Mutating a minibinder against an NlpC/P60 protein

The starting design is a 92-residue minibinder with four helices, set against an NlpC/P60 domain-containing protein from Neptunomonas. All structures and outcomes here are computed predictions, untested by experiment.

Target sequence: MKYRVIYWVLLISLLAGCSSKGSRPPVAVSAWPAAPFSGFYTQWRGTPYLLGGSSKQGVDCSAFVQHAYRDVLSRSIPRTTLMLSQTGESVAFGAWQVGDLIFFKTGRKQRHVGVYVGDGNFMHASTSVGVTVTPLTNPYWKTRYWMAKRY

Starting binder sequence: MLTEEELDRYDEFENAVGRHAASDDVVTVEDLDAAVDAVVDGLPPEQRVLFVRFWLEDARANARREPDDPWLRRNARHWARRLAELRREARR

Structure prediction before any mutation:
Amino acid sequence: MKYRVIYWVLLISLLAGCSSKGSRPPVAVSAWPAAPFSGFYTQWRGTPYLLGGSSKQGVDCSAFVQHAYRDVLSRSIPRTTLMLSQTGESVAFGAWQVGDLIFFKTGRKQRHVGVYVGDGNFMHASTSVGVTVTPLTNPYWKTRYWMAKRY
Amino acid sequence: MLTEEELDRYDEFENAVGRHAASDDVVTVEDLDAAVDAVVDGLPPEQRVLFVRFWLEDARANARREPDDPWLRRNARHWARRLAELRREARR
């Protein structure tokens, strides 16, 4: 798919010569979880955030992670972000594997958690947009990074 | 020493940062710094120093975690300069 787009862009740039801005195709890049989370994400994406929520009518960050682990990995994990952050095996920065939990400091008392889903992306229930996939290179999330755990 | 109420107010301001930074327009550390500065400028003067102190603590921890990342070093330097500026303003 991308190599066919690159091929056409190269042909156009030889004819146009200098228009780098106009030669880039409009490619919609959507971040999507790697297997085994891709099907689960199809069902949950866009679910609104609700503090204390645990359903598709509204879910908080740690309840969403619990659902992902139960439904995809057949595993039970603790309900709260705090308990999740205190257990599991520590994972070094950048050594993430699909399924690892990624934690963030979103305040002095507030923490956030998501699931690493490959290609530098994490899947989480965002307070602003609901269940989504976000790159770890996003400036806000990069500066709020706290730690990672493997269960 | 901060009370629970003061910590809750701080977290409300950090929530405002998160809302600003969720914009697709925040793609660089400079975009993020501008979004956070907007929140800081809206704080009561007595709270600006405190907020930037905590923000700088996190920025320095990030730079220690990834010492080869010039983006995180620039972020920490930005907030160190901003803190010094705010302290001078508070003494006026």

The binder's first helix runs along the target loop from Thr106 to Gln110 and reaches target Tyr140. Its other helices gather around the target helix spanning Pro139 to Arg144. Acidic binder residues form salt bridges with the target's Arg108, Lys109, Lys142 and Arg144. Each step mutates the running best, which is initially this binder.

Step 1 changes glycine 18 to histidine in the first helix, and computed binding goes up. Glycine only grazes target Tyr140, whereas histidine rests against the target's Ser128, Tyr140 and Trp141 and hydrogen bonds to Thr127 and Ser128. A polar ring probably suits a site lined with both aromatic and hydroxyl groups. This variant becomes the running best.

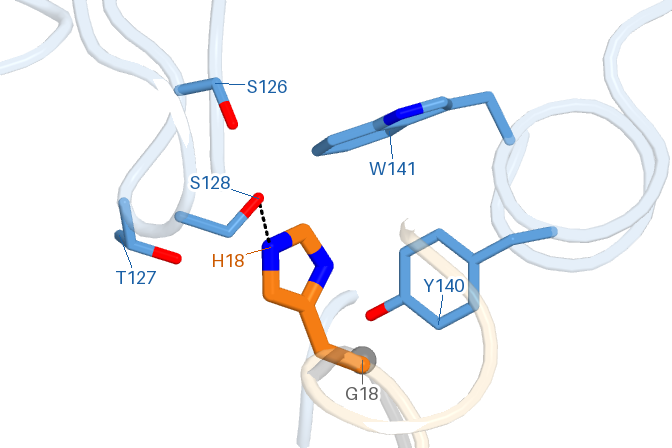
Glycine 18 to histidine, with the old residue gray, the new one orange, and target Thr127, Ser128, Tyr140 and Trp141 blue. In every panel, a dashed line is a polar contact in that particular model; the description keeps to bonds found in a majority of the models.

Step 2 pairs threonine 28 to phenylalanine with aspartate 58 to tryptophan, and is predicted to destabilize the complex greatly. Loop position 28 just brushes target Pro139 either way. In the third helix, Asp58 gives up its salt bridge to target Arg144, and tryptophan lies against target Lys105 and Arg144 instead. The lost charge pair is the likelier cause, though neither mutation is tested alone.

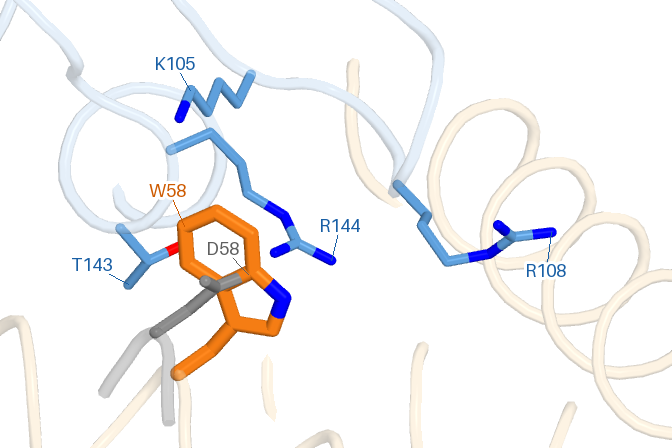
Aspartate 58 to tryptophan, beside target Lys105 and Arg144.

In step 3, glutamate 14 to aspartate in the first helix leaves computed binding about level. The shorter acid keeps the contacts with target Thr106 and Gly107 and the salt bridge to Arg144, which may be why it is tolerated. New hydrogen bonds to target Tyr140 and the Gly107 backbone bring no clear gain, so Glu14 stays.

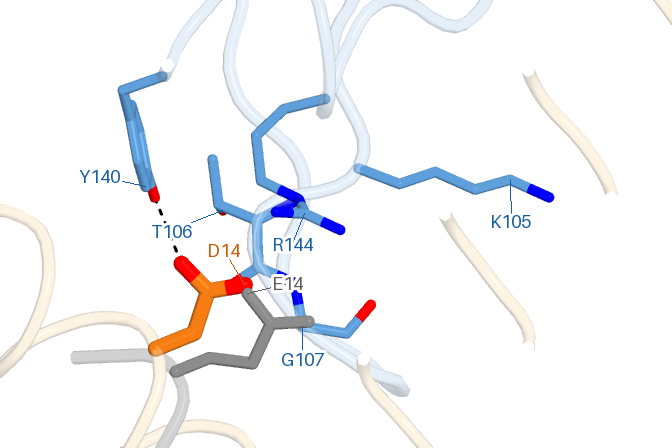
Glutamate 14 to aspartate, among target Thr106, Gly107, Tyr140 and Arg144.

Step 4 combines tyrosine 10 to arginine with valine 26 to arginine, and computed binding goes down. Position 10 in the first helix still meets target Arg108, while loop position 26 trades target Pro139 for target Val27. Placing one arginine against another may be costly, but that cannot be separated from the loop change.

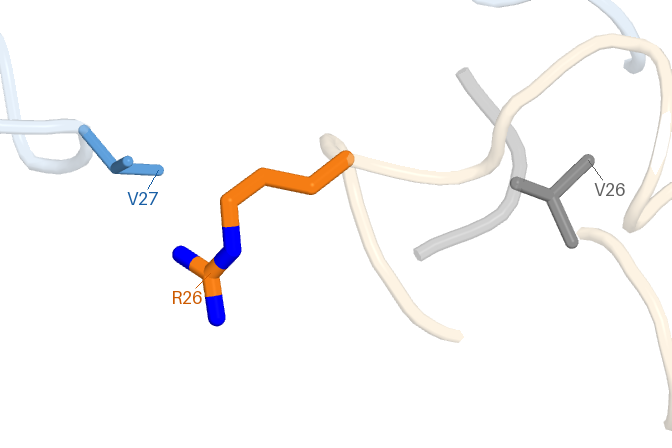
Valine 26 to arginine near target Val27, with the old binder overlaid on the new pose.

With aspartate 24 to phenylalanine and arginine 65 to tyrosine in step 5, computed binding goes down sharply. Loop residue Asp24 has only a glancing contact with target Arg24, but Arg65 in the third helix lies against target Tyr145 and hydrogen bonds to its backbone. Neither new ring finds a lasting partner. The binder shifts and loses contacts with target Phe93 and Lys142, so the disturbance extends beyond the mutated sites.

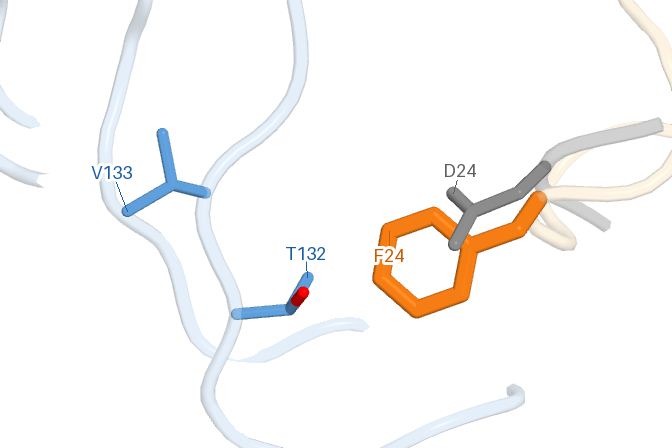
Aspartate 24 to phenylalanine, with target Thr132 and Val133 and the old binder overlaid on the new pose.

Step 6, leucine 72 to aspartate in the fourth helix, is predicted to destabilize the complex. Leucine sits against target Lys142, which aspartate scarcely reaches, although binder Glu66 gains a salt bridge to that lysine. Lysine has a long hydrocarbon stem, and a short acid probably covers it poorly despite the opposite charge.

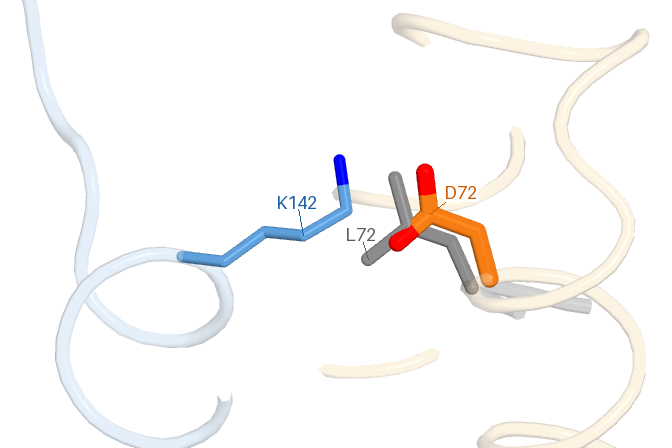
Leucine 72 to aspartate, beside target Lys142.

Step 7 takes alanine 21 to aspartate in the first helix, and computed binding goes down. The alanine methyl group rests on target Tyr140, while aspartate holds no steady contact. A new contact between binder Val27 and target Pro139 does not make up the difference. This aromatic surface seems a poor home for a carboxylate.

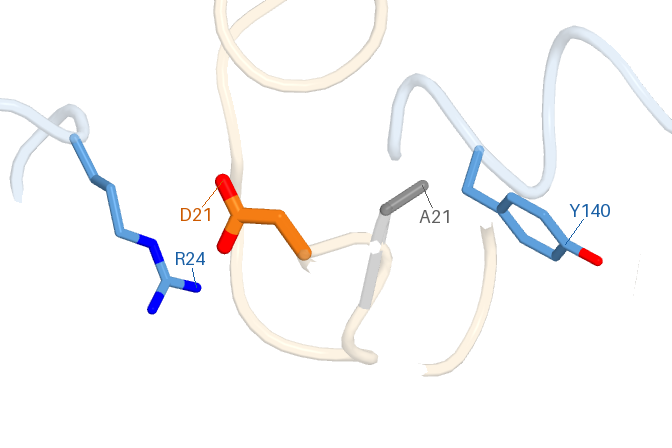
Alanine 21 to aspartate, with target Arg24 and Tyr140.

In step 8, tyrosine 10 to aspartate is predicted to destabilize the complex strongly. Both side chains lie against target Arg108, and aspartate even adds a hydrogen bond to its backbone, so the contacts do not explain the loss. Aspartate's low preference for helices could contribute.

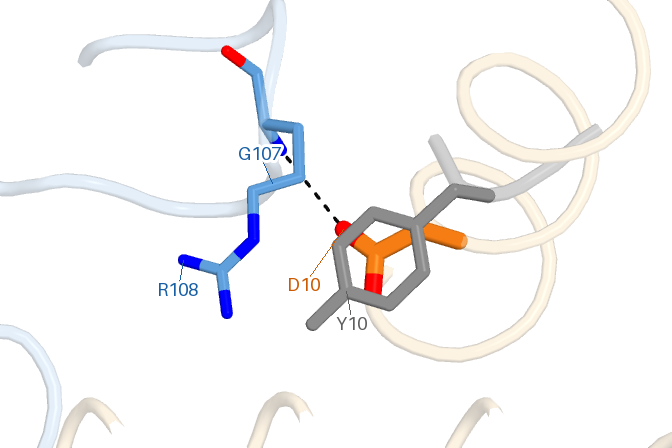
Tyrosine 10 to aspartate, beside target Gly107 and Arg108.

Step 9 joins glutamate 4 to lysine with tyrosine 10 to isoleucine, and computed binding goes down steeply. Beforehand, these first-helix residues supply a salt bridge to target Lys109 and a ring against target Arg108. The variant cannot be placed reliably on the target, so charge reversal and loss of the ring remain only possible causes.

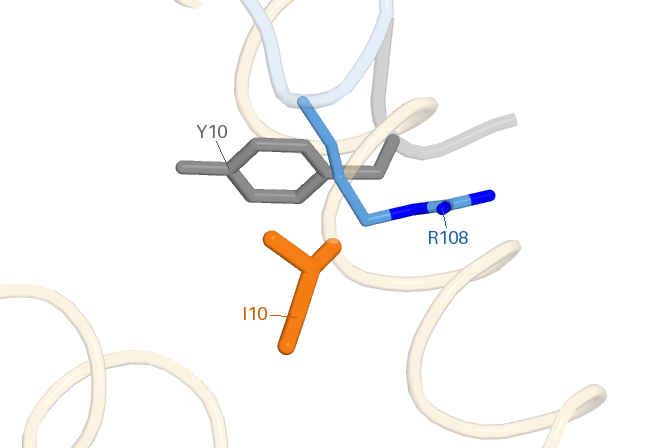
Tyrosine 10 to isoleucine, with target Arg108.

Step 10, glutamate 14 to leucine plus aspartate 69 to tyrosine, is predicted to destabilize the complex severely. Glu14 pairs with target Arg144 and loop residue Asp69 with target Lys142, but neither replacement keeps a hold on the target. The binder moves, and its Asn15 loses a hydrogen bond to target Gln110. Removing both acids plausibly loosens it from this basic surface, though their shares are unknown.

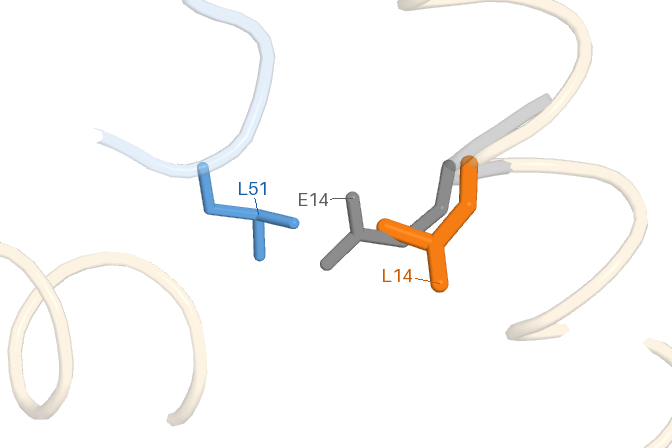
Glutamate 14 to leucine, with target Leu51 and the old binder overlaid on the new pose.

Step 11, valine 27 to glutamine plus tryptophan 71 to phenylalanine, is predicted to stabilize the complex. Binder loop position 27 stays peripheral, skimming target Pro139 and now target Val27 too. In the fourth helix, Trp71 contacts target Lys142 and Thr143, and Phe71 adds Pro139 as the binder shifts. The smaller ring may seat better on the target helix, but either mutation could be responsible. Both join His18 in the running best.

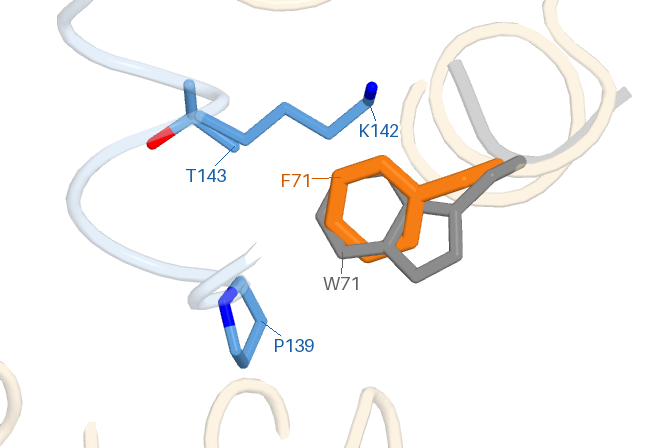
Tryptophan 71 to phenylalanine, against target Pro139, Lys142 and Thr143.

Step 12 changes aspartate 31 to glutamate in the second helix, and computed binding is essentially unchanged. The salt bridge to target Arg24 dwindles to a faint contact, suggesting that this pair contributes little. The running best keeps Asp31.

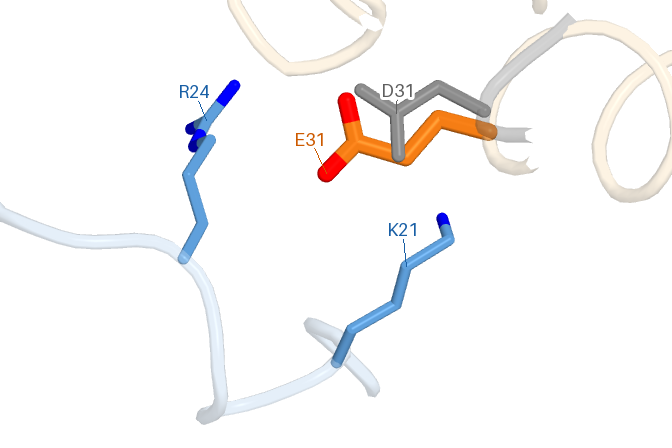
Aspartate 31 to glutamate near target Lys21 and Arg24, with the old binder overlaid on the new pose.

In step 13, glutamate 14 to lysine comes with phenylalanine 71 to methionine, and computed binding goes far down. In the running best, Glu14 touches target Gly107 and hydrogen bonds to the Arg108 backbone, while Phe71 covers target Pro139, Lys142 and Thr143. No dependable arrangement emerges for the variant. A positive charge near a basic loop and the missing ring are both plausible causes.

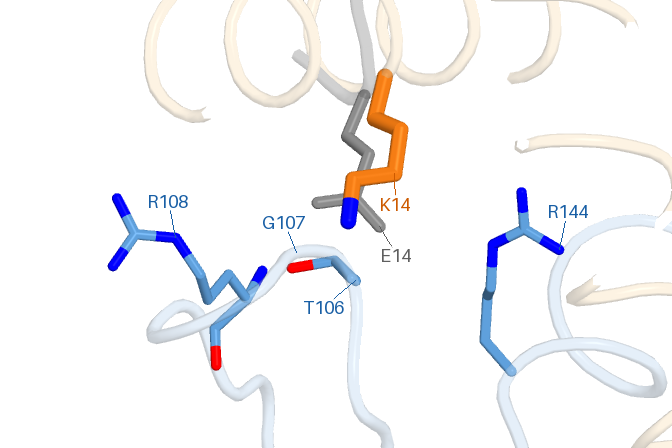
Glutamate 14 to lysine, with target Gly107, Arg108 and Arg144.

Step 14 changes glutamate 14 to glutamine and histidine 18 to phenylalanine, which is predicted to destabilize the complex greatly. The binder's placement is again too uncertain to read new contacts. Both mutations roughly preserve shape, but glutamine lacks the charge, and phenylalanine cannot make the hydrogen bonds His18 now forms with target Thr127 and Tyr140. Polar chemistry therefore seems to matter at one or both sites.

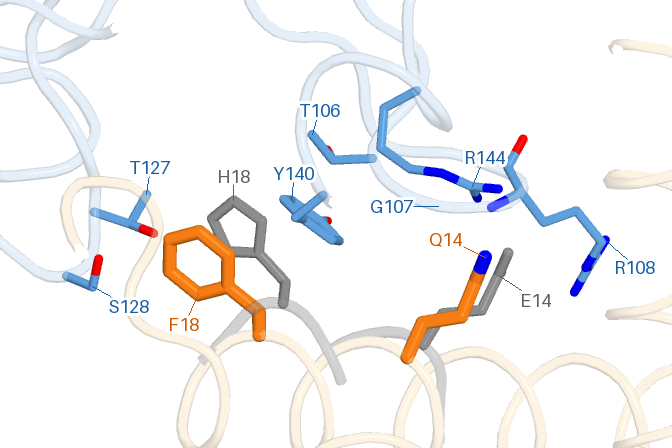
Histidine 18 to phenylalanine and glutamate 14 to glutamine, overlaid on the earlier pose near target Arg108, Thr127 and Tyr140.

Under glutamate 66 to glutamine and leucine 72 to lysine in step 15, computed binding goes down. Loop position 66 stays against target Phe93, and position 72 goes from a light touch on target Lys142 to a hydrogen bond with its backbone. However, binder Asp69 loses its salt bridge to that lysine, binder Trp55 leaves target Arg144, and binder Arg65 approaches the like charge of target Lys105. A more positive binder may suit this surface less well.

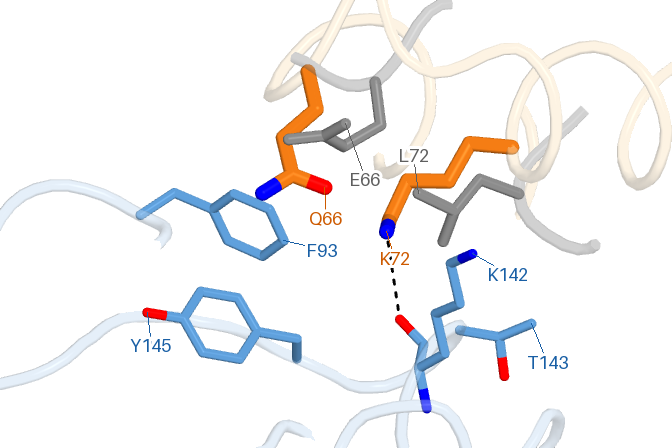
Glutamate 66 to glutamine and leucine 72 to lysine, near target Phe93 and Lys142.

Step 16, alanine 21 to leucine, is predicted to destabilize the complex strongly. Leucine still meets target Tyr140, but the binder shifts and its Ala22 loses contact with that ring. New contacts elsewhere, including a salt bridge from binder Glu14 to target Arg144, do not compensate. With the aspartate result, this suggests that position 21 has room only for a small side chain.

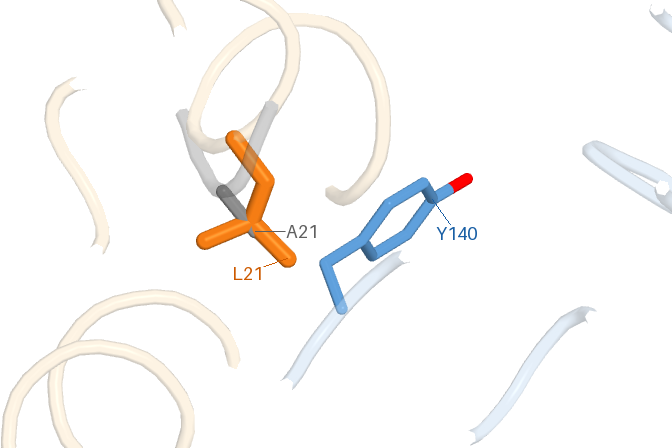
Alanine 21 to leucine, beside target Tyr140.

Step 17 takes leucine 32 to serine in the second helix, and computed binding goes down. Leucine spans target Pro139 and Tyr140, whereas serine reaches only the proline. The small polar side chain probably leaves this hydrophobic patch less well covered.

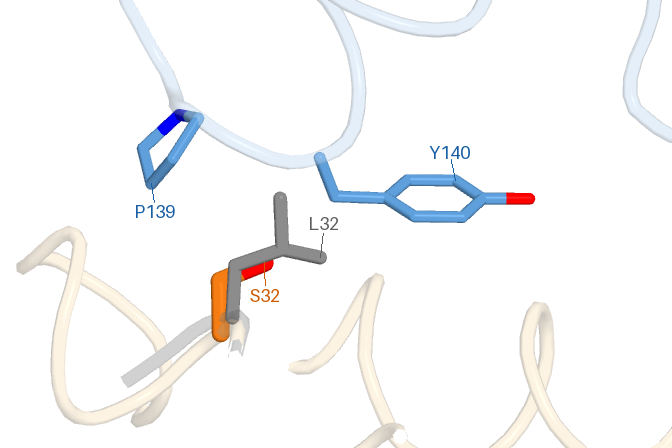
Leucine 32 to serine near target Pro139 and Tyr140, with the old binder overlaid on the new pose.

The best design overall comes from step 11 and carries glycine 18 to histidine, valine 27 to glutamine and tryptophan 71 to phenylalanine. Its computed binding is far above that of the start, and its interface is predicted with confidence.

Final binder sequence: MLTEEELDRYDEFENAVHRHAASDDVQTVEDLDAAVDAVVDGLPPEQRVLFVRFWLEDARANARREPDDPFLRRNARHWARRLAELRREARR

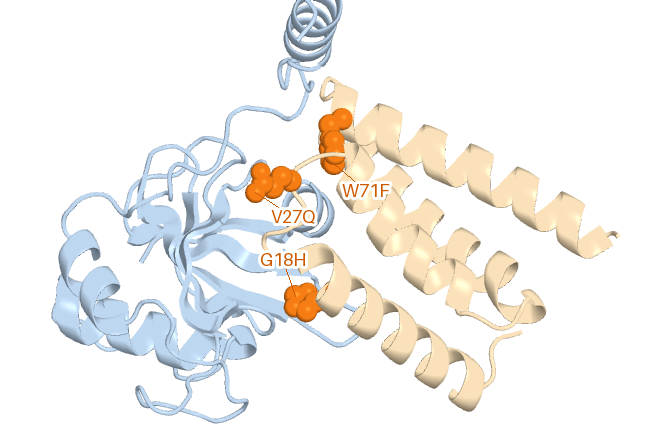
The final complex, with the target pale blue, the binder pale orange and the side chains that differ from the start as orange spheres.

The predictions favor a binder that fits closely around the target's Pro139, Tyr140 and Trp141. On the binder, that means a hydrogen-bonding ring such as histidine at 18, a small alanine at 21 and a hydrophobic leucine at 32. Phenylalanine at 71 is favored in company with glutamine at 27, and Tyr10 and Leu72 fare better than the variants that replace them.

Around this core, the predictions favor acids at binder positions 14, 58 and 69, facing the target's Arg108 loop, Arg144 and Lys142, although the evidence for needing those charges comes from paired mutations. They disfavor added positive charge near that basic surface, large hydrophobic groups in place of its polar partners, aspartate at binder positions 10, 21 or 72, and extra bulk at 21.